Tuning a minibinder against a Brevibacterium TetR protein

A tyrosine on one of the target's helices marked the binding site, offering a broad ring to pack against and a hydroxyl for hydrogen bonding. The target was the regulatory protein TetR from Brevibacterium, and its designed partner was a helical minibinder of 63 residues. Nothing was measured in a laboratory: the structures were computed, and each effect was judged from the predicted interface.

Target sequence: MARKSAAVRREEILAATVEEIEATGLRALRVSDVAARLGLSASLVIYHFETKEALVAEAFDFAGRQDIDRARELAAGTASAGTDAPHDGGGDATTGAASARGSGSALQRLRDVVGWYLPSGSSRSWKIWIDAWSAGLFDAGLRATFAALDREWKSILVHLMDEAIAAGECTAPEGGTASGATRVLAFLDGLAIQVMVNSETVDTEALSTWVDDFLTRELG

Starting binder: MSDYTPRQRRIYERLRREAREAAGDEDIDDEEAERRARRLLRFLDANGMAEDLYGDDWRDLLR

Here is the predicted structure of the unmutated complex.
Amino acid sequence: MARKSAAVRREEILAATVEEIEATGLRALRVSDVAARLGLSASLVIYHFETKEALVAEAFDFAGRQDIDRARELAAGTASAGTDAPHDGGGDATTGAASARGSGSALQRLRDVVGWYLPSGSSRSWKIWIDAWSAGLFDAGLRATFAALDREWKSILVHLMDEAIAAGECTAPEGGTASGATRVLAFLDGLAIQVMVNSETVDTEALSTWVDDFLTRELG
Amino acid sequence: MSDYTPRQRRIYERLRREAREAAGDEDIDDEEAERRARRLLRFLDANGMAEDLYGDDWRDLLR
């Protein structure tokens, strides 16, 4: 007898849409298949989203914001509370990792975010993002979603670079941290495409070295 | 409602029920459910889904 709120229902539909895209690809996506995953009618899905195109754009926004949230946790350093923290007022030896800055340098946290972004061992599904980029060439709603997510990613990287520079861990990249963040993302996106599309010609064991070298040259 | 066939009425009543279901906790009256059912059918038509869901008899409901 209990009814779900419209907001909860929308999130369930968005999550199911991401799962369906992962399973079949964006071109094969049907609203009815999304509905079937949830035991819903296709008309109920359309009621919430009005169009398939809106459903898709919101699904990628939903998935991208989950990735952004996790990246922000890594950037904040919510990992270990037991590292080099002093005992008292600066003593962040709690298990809570609330002392995020004490668990790793800004430069190390930047490396952690970058490492998580790449497809090897990542929780991120690169196949759906490459698929969506292709579709976004012809879909203004998807392009707007991607622009918003790109701004969030750049913001995370800029913040970490600024922090690392202020702490004396590195130097400013050529053209400033906004330009540096753009070049880092371009490099990572290109690597992800190489891994996903040209895997037979990519040495995946070398990826971390290539990324470390690139970051050293950018921030050096 | 007016002059719909029995099959058209069944389609319409299904759409009304689905509109109420989508409203969740919101309590909507019959007039609002009717407005939402008509809007839903317009969305389904715009997405090319109405014929697959309802066969041939739905077009008169769009008015």
């Amino acid at each position: 007898m209990a009814r779900k709120s419209a907001a909860v229902r929308r999130e369930e539909i968005l999550a199911a849409t991401v799962e369906e895209i992962e399973a079949t690809g964006l071109r094969a996506l049907r609203v009815s298949d999304v509905a079937a995953r949830l035991g819903l009618s296709a008309s109920l899905v359309i009621y919430h989203f009005e169009t398939k195109e809106a459903l898709v754009a919101e699904a990628f926004d939903f998935a991208g914001r989950q990735d952004i949230d996790r990246a922000r946790e890594l950037a904040a350093g919510t990992a270990s509370a037991g590292t080099d923290a002093p005992h008292d007022g600066g003593g962040d030896a709690t298990t809570g990792a609330a002392s995020a800055r004490g668990s790793g340098s800004a430069l190390q946290r930047l490396r952690d975010v970058v490492g998580w972004y790449l497809p090897s061992g990542s929780s991120r599904s690169w196949k759906i993002w490459i698929d969506a980029w292709s579709a976004g060439l012809f879909d203004a709603g998807l392009r707007a979603t991607f622009a918003a997510l790109d701004r969030e990613w750049k913001s995370i990287l800029v913040h970490l670079m600024d922090e690392a520079i202020a702490a004396g861990e590195c130097t400013a990249p050529e053209g400033g941290t906004a330009s540096g963040a753009t070049r880092v993302l371009a490099f990572l996106d290109g690597l992800a495409i190489q891994v996903m599309v040209n895997s037979e010609t990519v040495d995946t064991e070398a990826l971390s070295t290539w990324v470390d070298d690139f970051l050293t040259r950018e921030l050096g | 409602m007016s002059d719909y066939t029995p099959r058209q009425r069944r389609i319409y009543e299904r759409l009304r029920r689905e509109a109420r279901e989508a409203a969740g906790d919101e309590d909507i009256d019959d007039e609002e459910a009717e407005r939402r059912a008509r809007r839903l059918l317009r969305f389904l038509d715009a997405n090319g889904m109405a014929e697959d869901l309802y066969g041939d008899d739905w077009r008169d409901l769009l008015r």

In the starting model, A22 on the binder's first helix and R36, R39 and L40 on its second surrounded that tyrosine, target Y47. Beside it, target I46 met binder L40, F43, L44 and, from the third helix, M49. Binder E18 hydrogen-bonded to target S41 and S43, and binder N47 to the backbone of target E50 and K52. Each variant was built on the running best, initially this design, and compared with it.

Predicted binding strength for the E21L/D25Q/N47Y variant seemed lower than for the running best. Binder E21 had rested on target L44, loop residue D25 had grazed target R3 and K4, and N47 had held the target backbone. The variant could not be placed reliably, so its contacts were unknown. A bulky tyrosine may have been a poor substitute for the compact amide of asparagine.

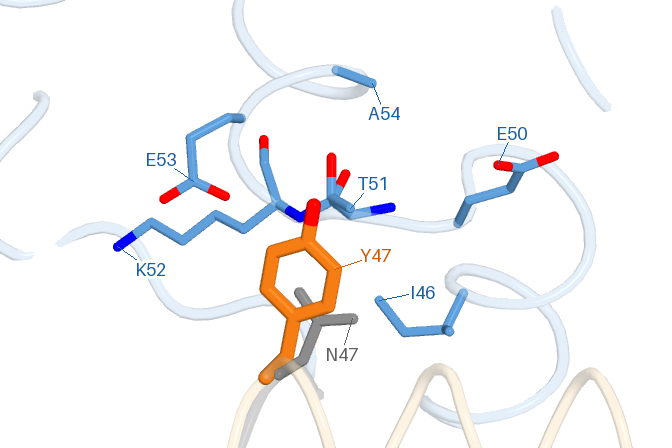
Binder N47Y, laid onto the earlier pose near target E50, T51 and K52, with the old side chain gray, the new one orange and target residues blue. Dashes in these pictures mark polar contacts in a single prediction; only those that persist from model to model count as bonds in the text.

Benchmarked against the running best, L40F/N47E ranked lower for predicted binding. Binder L40 had fitted against target S43, I46 and Y47, and no trustworthy pose emerged after the change. Phenylalanine may have crowded that spot, while glutamate cannot donate hydrogen bonds as asparagine does. The starting design stayed in place.

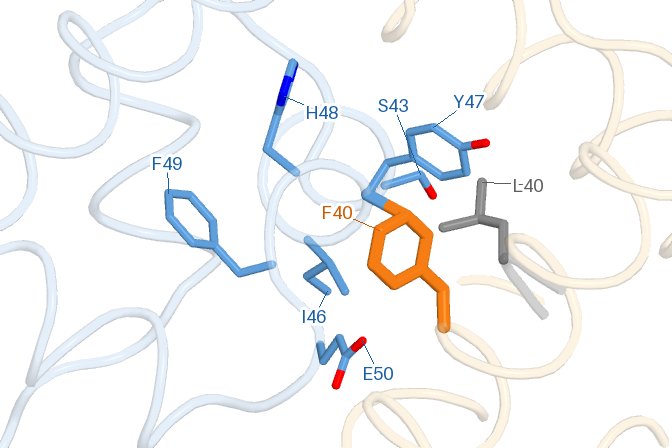
Binder L40F beside target S43, I46 and Y47.

In the modelled complex, E26R/F43L/D52A was an affinity-enhancing change. On the second helix, binder L43 kept the phenylalanine's contact with target E50 but not with I46. Loop position 26 lost its faint touch on target R3, and position 52 on the third helix had no stable contact before or after. Some contacts elsewhere also disappeared, so the interface did not explain the gain. All three substitutions were carried forward.

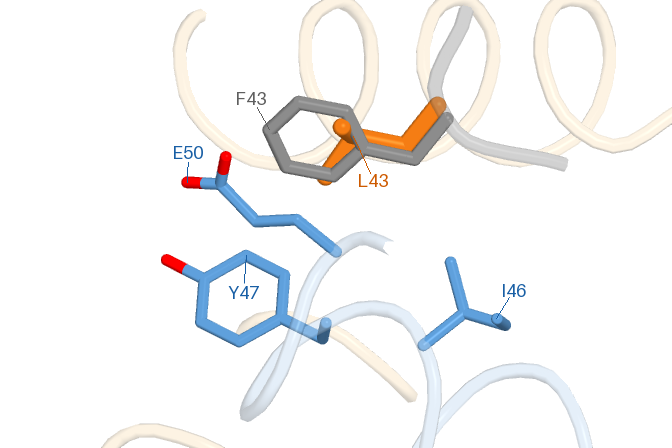
Binder F43L with target I46, Y47 and E50.

With L43N/N47E/M49L, recognition of the target was predicted to deteriorate sharply. Binder L43 had leaned on target E50, N47 had bonded to that residue's backbone, and M49 had covered target A42 and I46. The variant had no dependable pose. Disturbing these neighbouring supports together may have been too much, although none could be singled out.

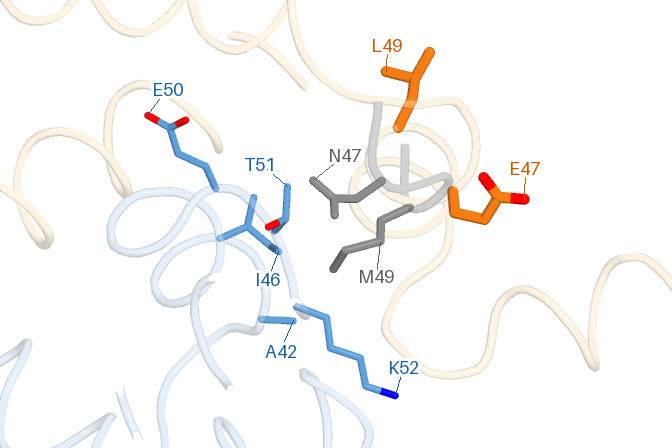
Binder N47E and M49L, laid onto the earlier pose near target A42, I46, E50 and K52.

Computed binding strength for E18D/A23E appeared far higher than for the running best. Binder E18 had by then been only brushing the target, whereas the shorter D18 hydrogen-bonded to target S41 and S43. Further along the first helix, A23 had made no lasting contact, but E23 lay against target Y47 and hydrogen-bonded to it. Carboxylates are good acceptors for serine and tyrosine hydroxyls, so either substitution could have helped. Binder A19 and A22 also gained packing on target Y47 and H48, respectively. This became the running best.

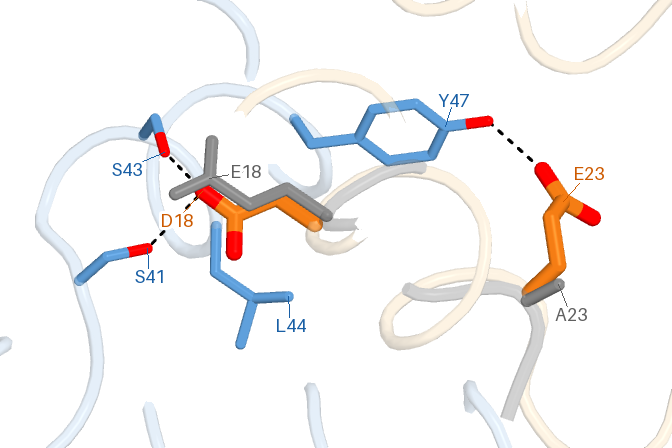
Binder E18D and A23E with target S41, S43, L44 and Y47.

Set against that design, L40N/Y54P ranked far lower for predicted binding. Binder N40 still touched target S43 and Y47, even bonding to the S43 backbone, but gave up the leucine's contact with target I46. On the third helix, position 54 lost a glancing contact with target S43. Reduced hydrophobic cover, a helix strained by proline, or both could account for the drop.

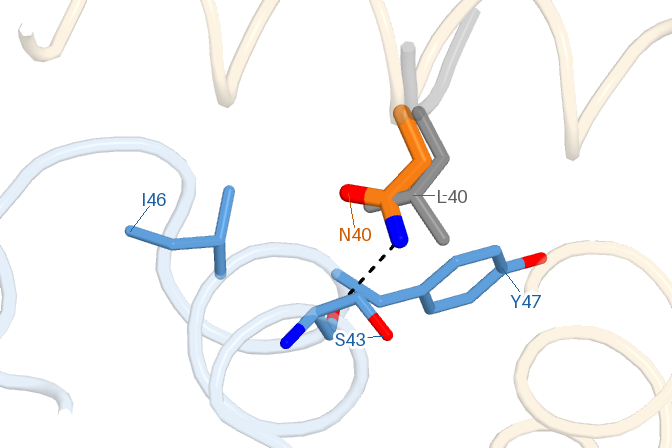
Binder L40N with target S43, I46 and Y47.

A22S/L44V was modelled as a strongly affinity-reducing change. Binder A22 had nestled against target Y47 and H48, and binder L44, on the second helix, against target S43 and I46. The variant's placement was too uncertain to read. Serine may have put a hydroxyl where it lacked a partner, and valine is both shorter than leucine and less comfortable in a helix.

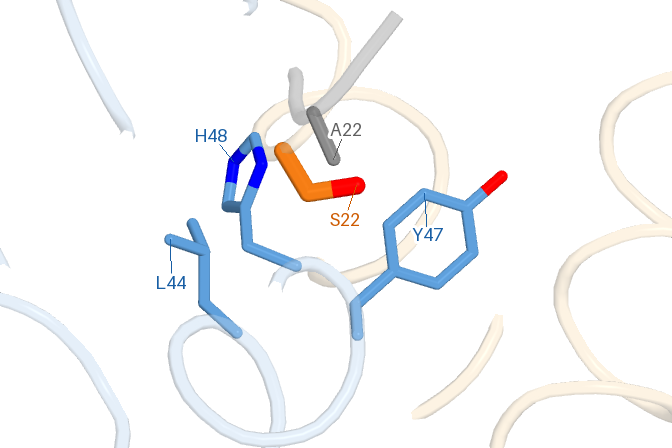
Binder A22S near target L44, Y47 and H48.

Once D18Q/E21D was introduced, predicted recognition deteriorated greatly. Binder Q18 only skimmed target S41 and S43, to which aspartate had hydrogen-bonded. Binder E21 had formed a salt bridge with target R9 and lain across target L44, while D21 paired with target R3 instead. Keeping the charge at position 21 thus did not keep its partners, which suggested that side-chain length mattered too.

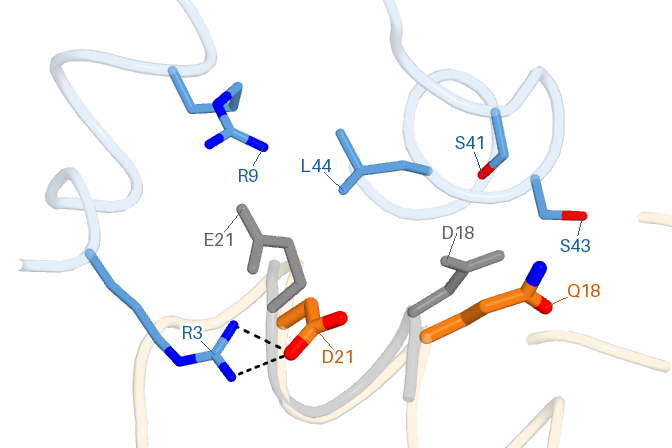
Binder D18Q and E21D with target R3, R9, S41, S43 and L44.

Expected binding strength for R26K/R36M was lower than for the running best. In the binder's loop, a marginal contact with target R3 became a backbone hydrogen bond. On the second helix, M36 preserved the arginine's packing on target Y47 but lost its hydrogen bond. Removing that polar, charged group may have outweighed the gain in the loop.

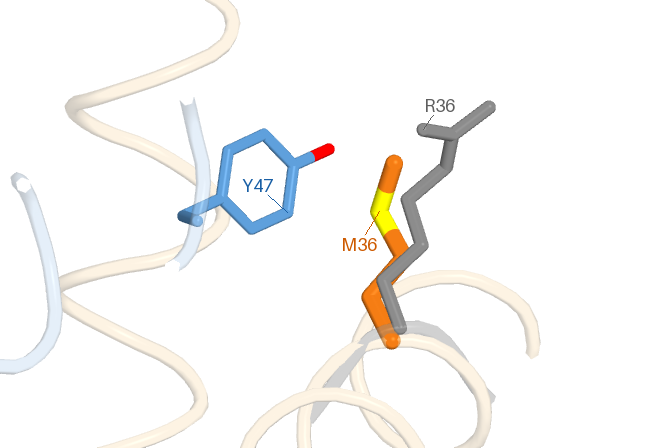
Binder R36M beside target Y47.

Compared with the running best, E23A/R36Y ranked far lower for computed binding. Returning binder position 23 to alanine removed its hydrogen bond and packing with target Y47. Binder Y36 touched the same ring without the arginine's hydrogen bond, and A19 lost contact with it. A looser hold on the target tyrosine was the likely cause.

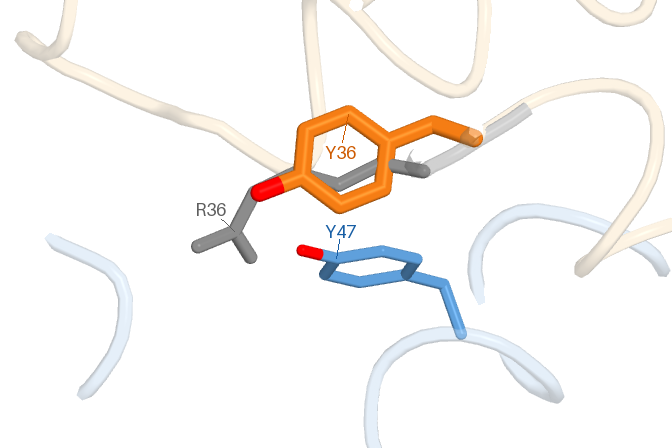
Binder R36Y beside target Y47.

For the predicted complex, E23A/L43F was a strongly affinity-reducing change. Binder F43 added target T51 to the leucine's contacts with I46 and E50, but A23 again failed to engage target Y47. Binder R36 also left that tyrosine and R39 lost a salt bridge with target E50, although L15 and D18 gained contacts. Sharing both E23A and a large loss with the previous variant, this one pointed to the value of E23 without isolating it.

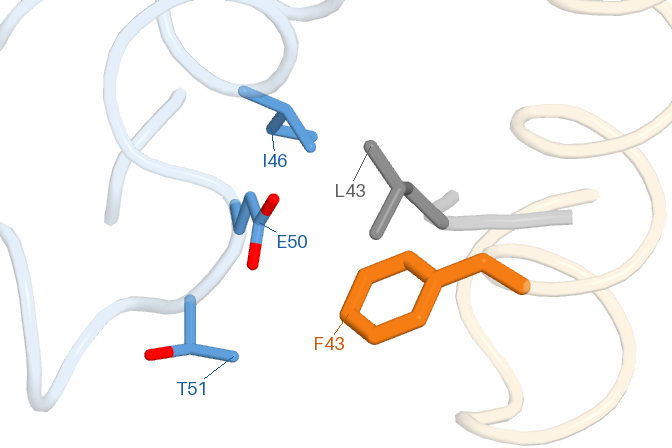
Binder L43F with target I46, E50 and T51.

With A19V/R20S, recognition was predicted to improve. On the first helix, binder V19 lay against target Y47 as alanine had, perhaps filling the space more fully. Binder R20 had scarcely reached target R3, whereas S20 made a backbone hydrogen bond with it, and removing a positive charge near that arginine may have eased the approach. Binder R36 lost its hold on target Y47, so that contact seemed dispensable here. Both substitutions joined the running best.

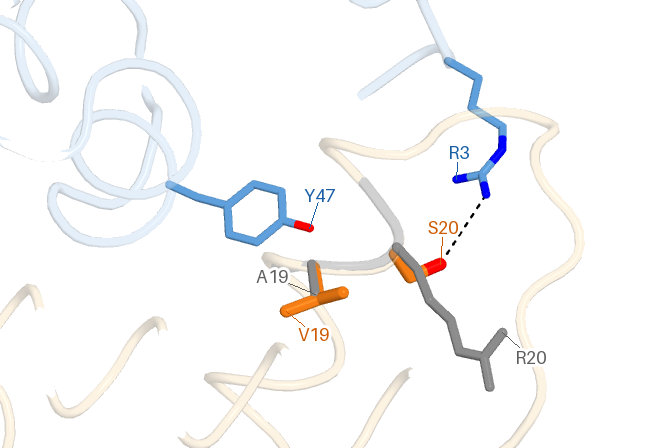
Binder A19V and R20S with target R3 and Y47.

Modelled binding strength for E21W/E23W/R36M seemed far lower than for the new running best. Binder W21 rested on target R9, giving up the glutamate's salt bridge there and its contact with target L44. W23 hardly met target Y47, to which E23 had been hydrogen-bonded, although M36 packed against that ring where R36 had only grazed it. Large aromatic surfaces apparently could not replace well-placed carboxylates.

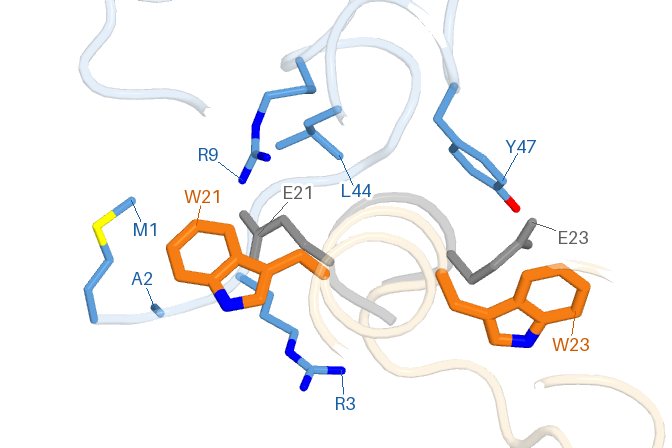
Binder E21W and E23W with target R3, R9, L44 and Y47.

Benchmarked against the running best, D18Q/D25W ranked lower for predicted binding. Binder Q18 kept a hydrogen bond to target S43 but lost the aspartate's contacts with target S41 and L44. In the loop, W25 settled on target R3, which D25 had merely brushed. Binder L40 and M49 also lost packing on target I46 and V31, respectively. As before, the longer, neutral glutamine seemed a poorer match for the serines.

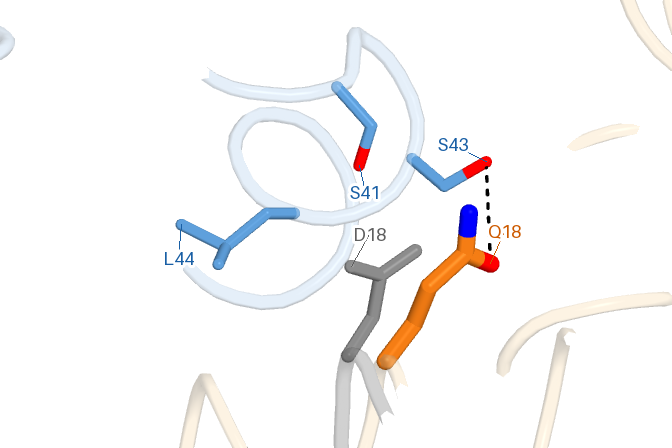
Binder D18Q with target S41, S43 and L44.

E23S/L40I was computed to be a strongly affinity-reducing change. Binder S23 made only fleeting contact with target Y47, probably because it lacked the glutamate's reach. Binder I40 retained target S43 and Y47 but missed I46, as asparagine had. Since isoleucine is also hydrophobic, the leucine's shape may have mattered as well as its oiliness. Binder E21 and M49 lost some packing too.

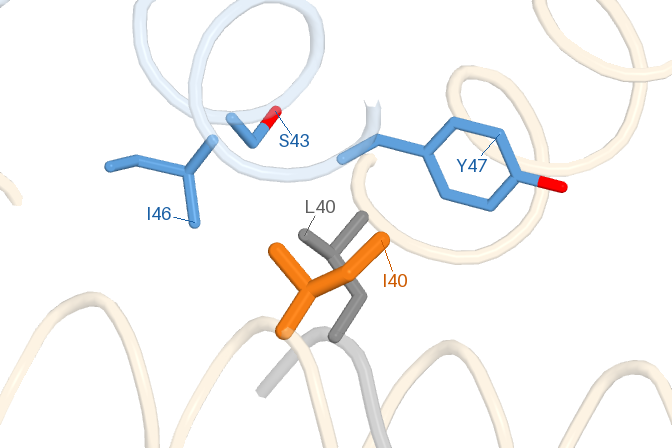
Binder L40I with target S43, I46 and Y47.

When V19A/M49L was made, predicted recognition deteriorated. Binder A19 still touched target Y47, though with a smaller side chain. Binder M49 had spanned target V31, A42 and I46, of which L49 reached only I46. The long, flexible methionine probably followed this nonpolar patch better than branched leucine, but the loss of valine may also have contributed.

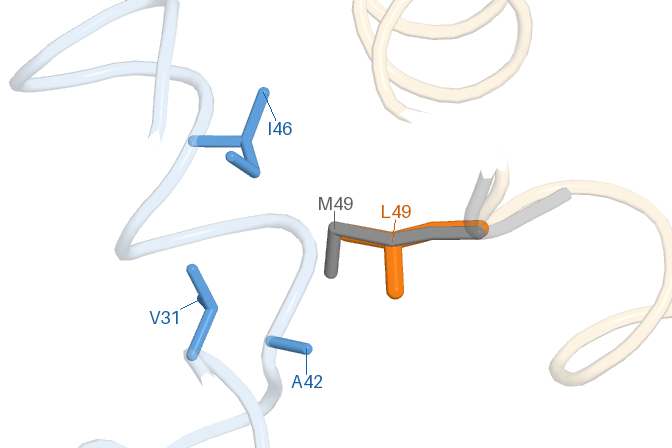
Binder M49L with target V31, A42 and I46.

Predicted binding strength for L41M/M49L fell below that of the running best. Binder position 41, on the second helix, made no consistent target contact as either residue. This time L49 reached target V31 and I46 but still missed A42. The result strengthened the case for methionine at 49, although an effect of M41 on the binder's own fold could not be excluded.

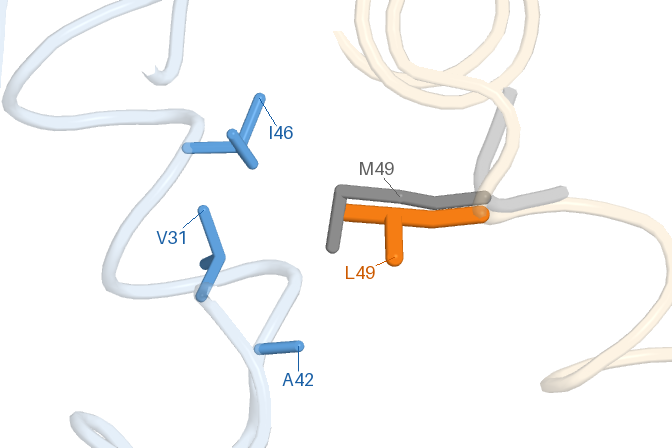
Binder M49L beside target V31, A42 and I46.

Tried again on the current running best, L43N/N47E/M49L ranked far lower for modelled binding. Binder N43 hydrogen-bonded to the backbone of target E50 but lost target I46. E47 left the backbone of target E50 and K52 for a salt bridge with target R30 and a hydrogen bond to S32, while L49 came away from the methionine's nonpolar patch. The binder appeared to have shifted, and its new polar contacts seemingly did not repay the lost ones.

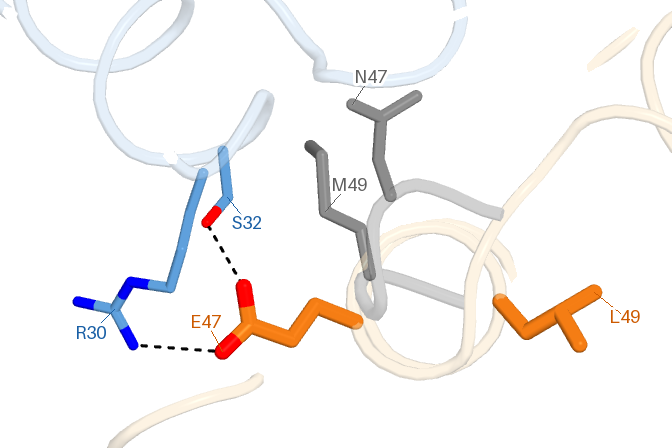
Binder N47E and M49L near target R30 and S32, with the old binder laid onto the new pose.

The best design overall combined E26R/F43L/D52A, E18D/A23E and A19V/R20S. It ranked far above the start for predicted binding, and its interface was modelled with confidence.

Final binder: MSDYTPRQRRIYERLRRDVSEAEGDRDIDDEEAERRARRLLRLLDANGMAEALYGDDWRDLLR

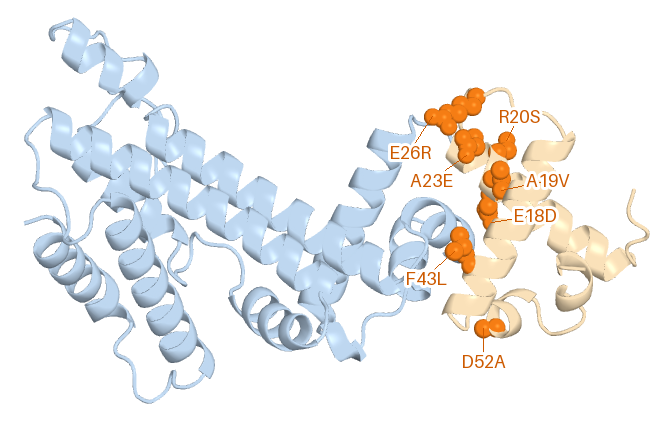
The whole final complex, with the target pale blue, the binder pale orange and side chains that differ from the start as orange spheres.

For this target, the predictions favored a first helix bearing acidic side chains of particular lengths: a short aspartate at binder position 18 for target S41 and S43, a glutamate at 21 for target R9 and L44, and a glutamate at 23 for target Y47. Small nonpolar residues, binder V19 and A22, completed the seat for that tyrosine, with S20 near target R3. On the other helices, they favored leucines at binder positions 40, 43 and 44 around target I46, an asparagine at 47 for the backbone of target E50 and K52, and a methionine at 49 across target V31, A42 and I46. Binder R39 paired with target E50 but was never varied.

Because substitutions always came in groups, these preferences remained inferences. The predictions disfavored variants that removed or resized the favored carboxylates, put polar residues into the nonpolar contacts, or replaced binder N47 with an acidic or bulky residue. Even mild-looking exchanges such as L40I, L44V and M49L appeared only in variants that ranked lower, so the modelled site seemed to ask for the right reach and shape as well as the right chemistry.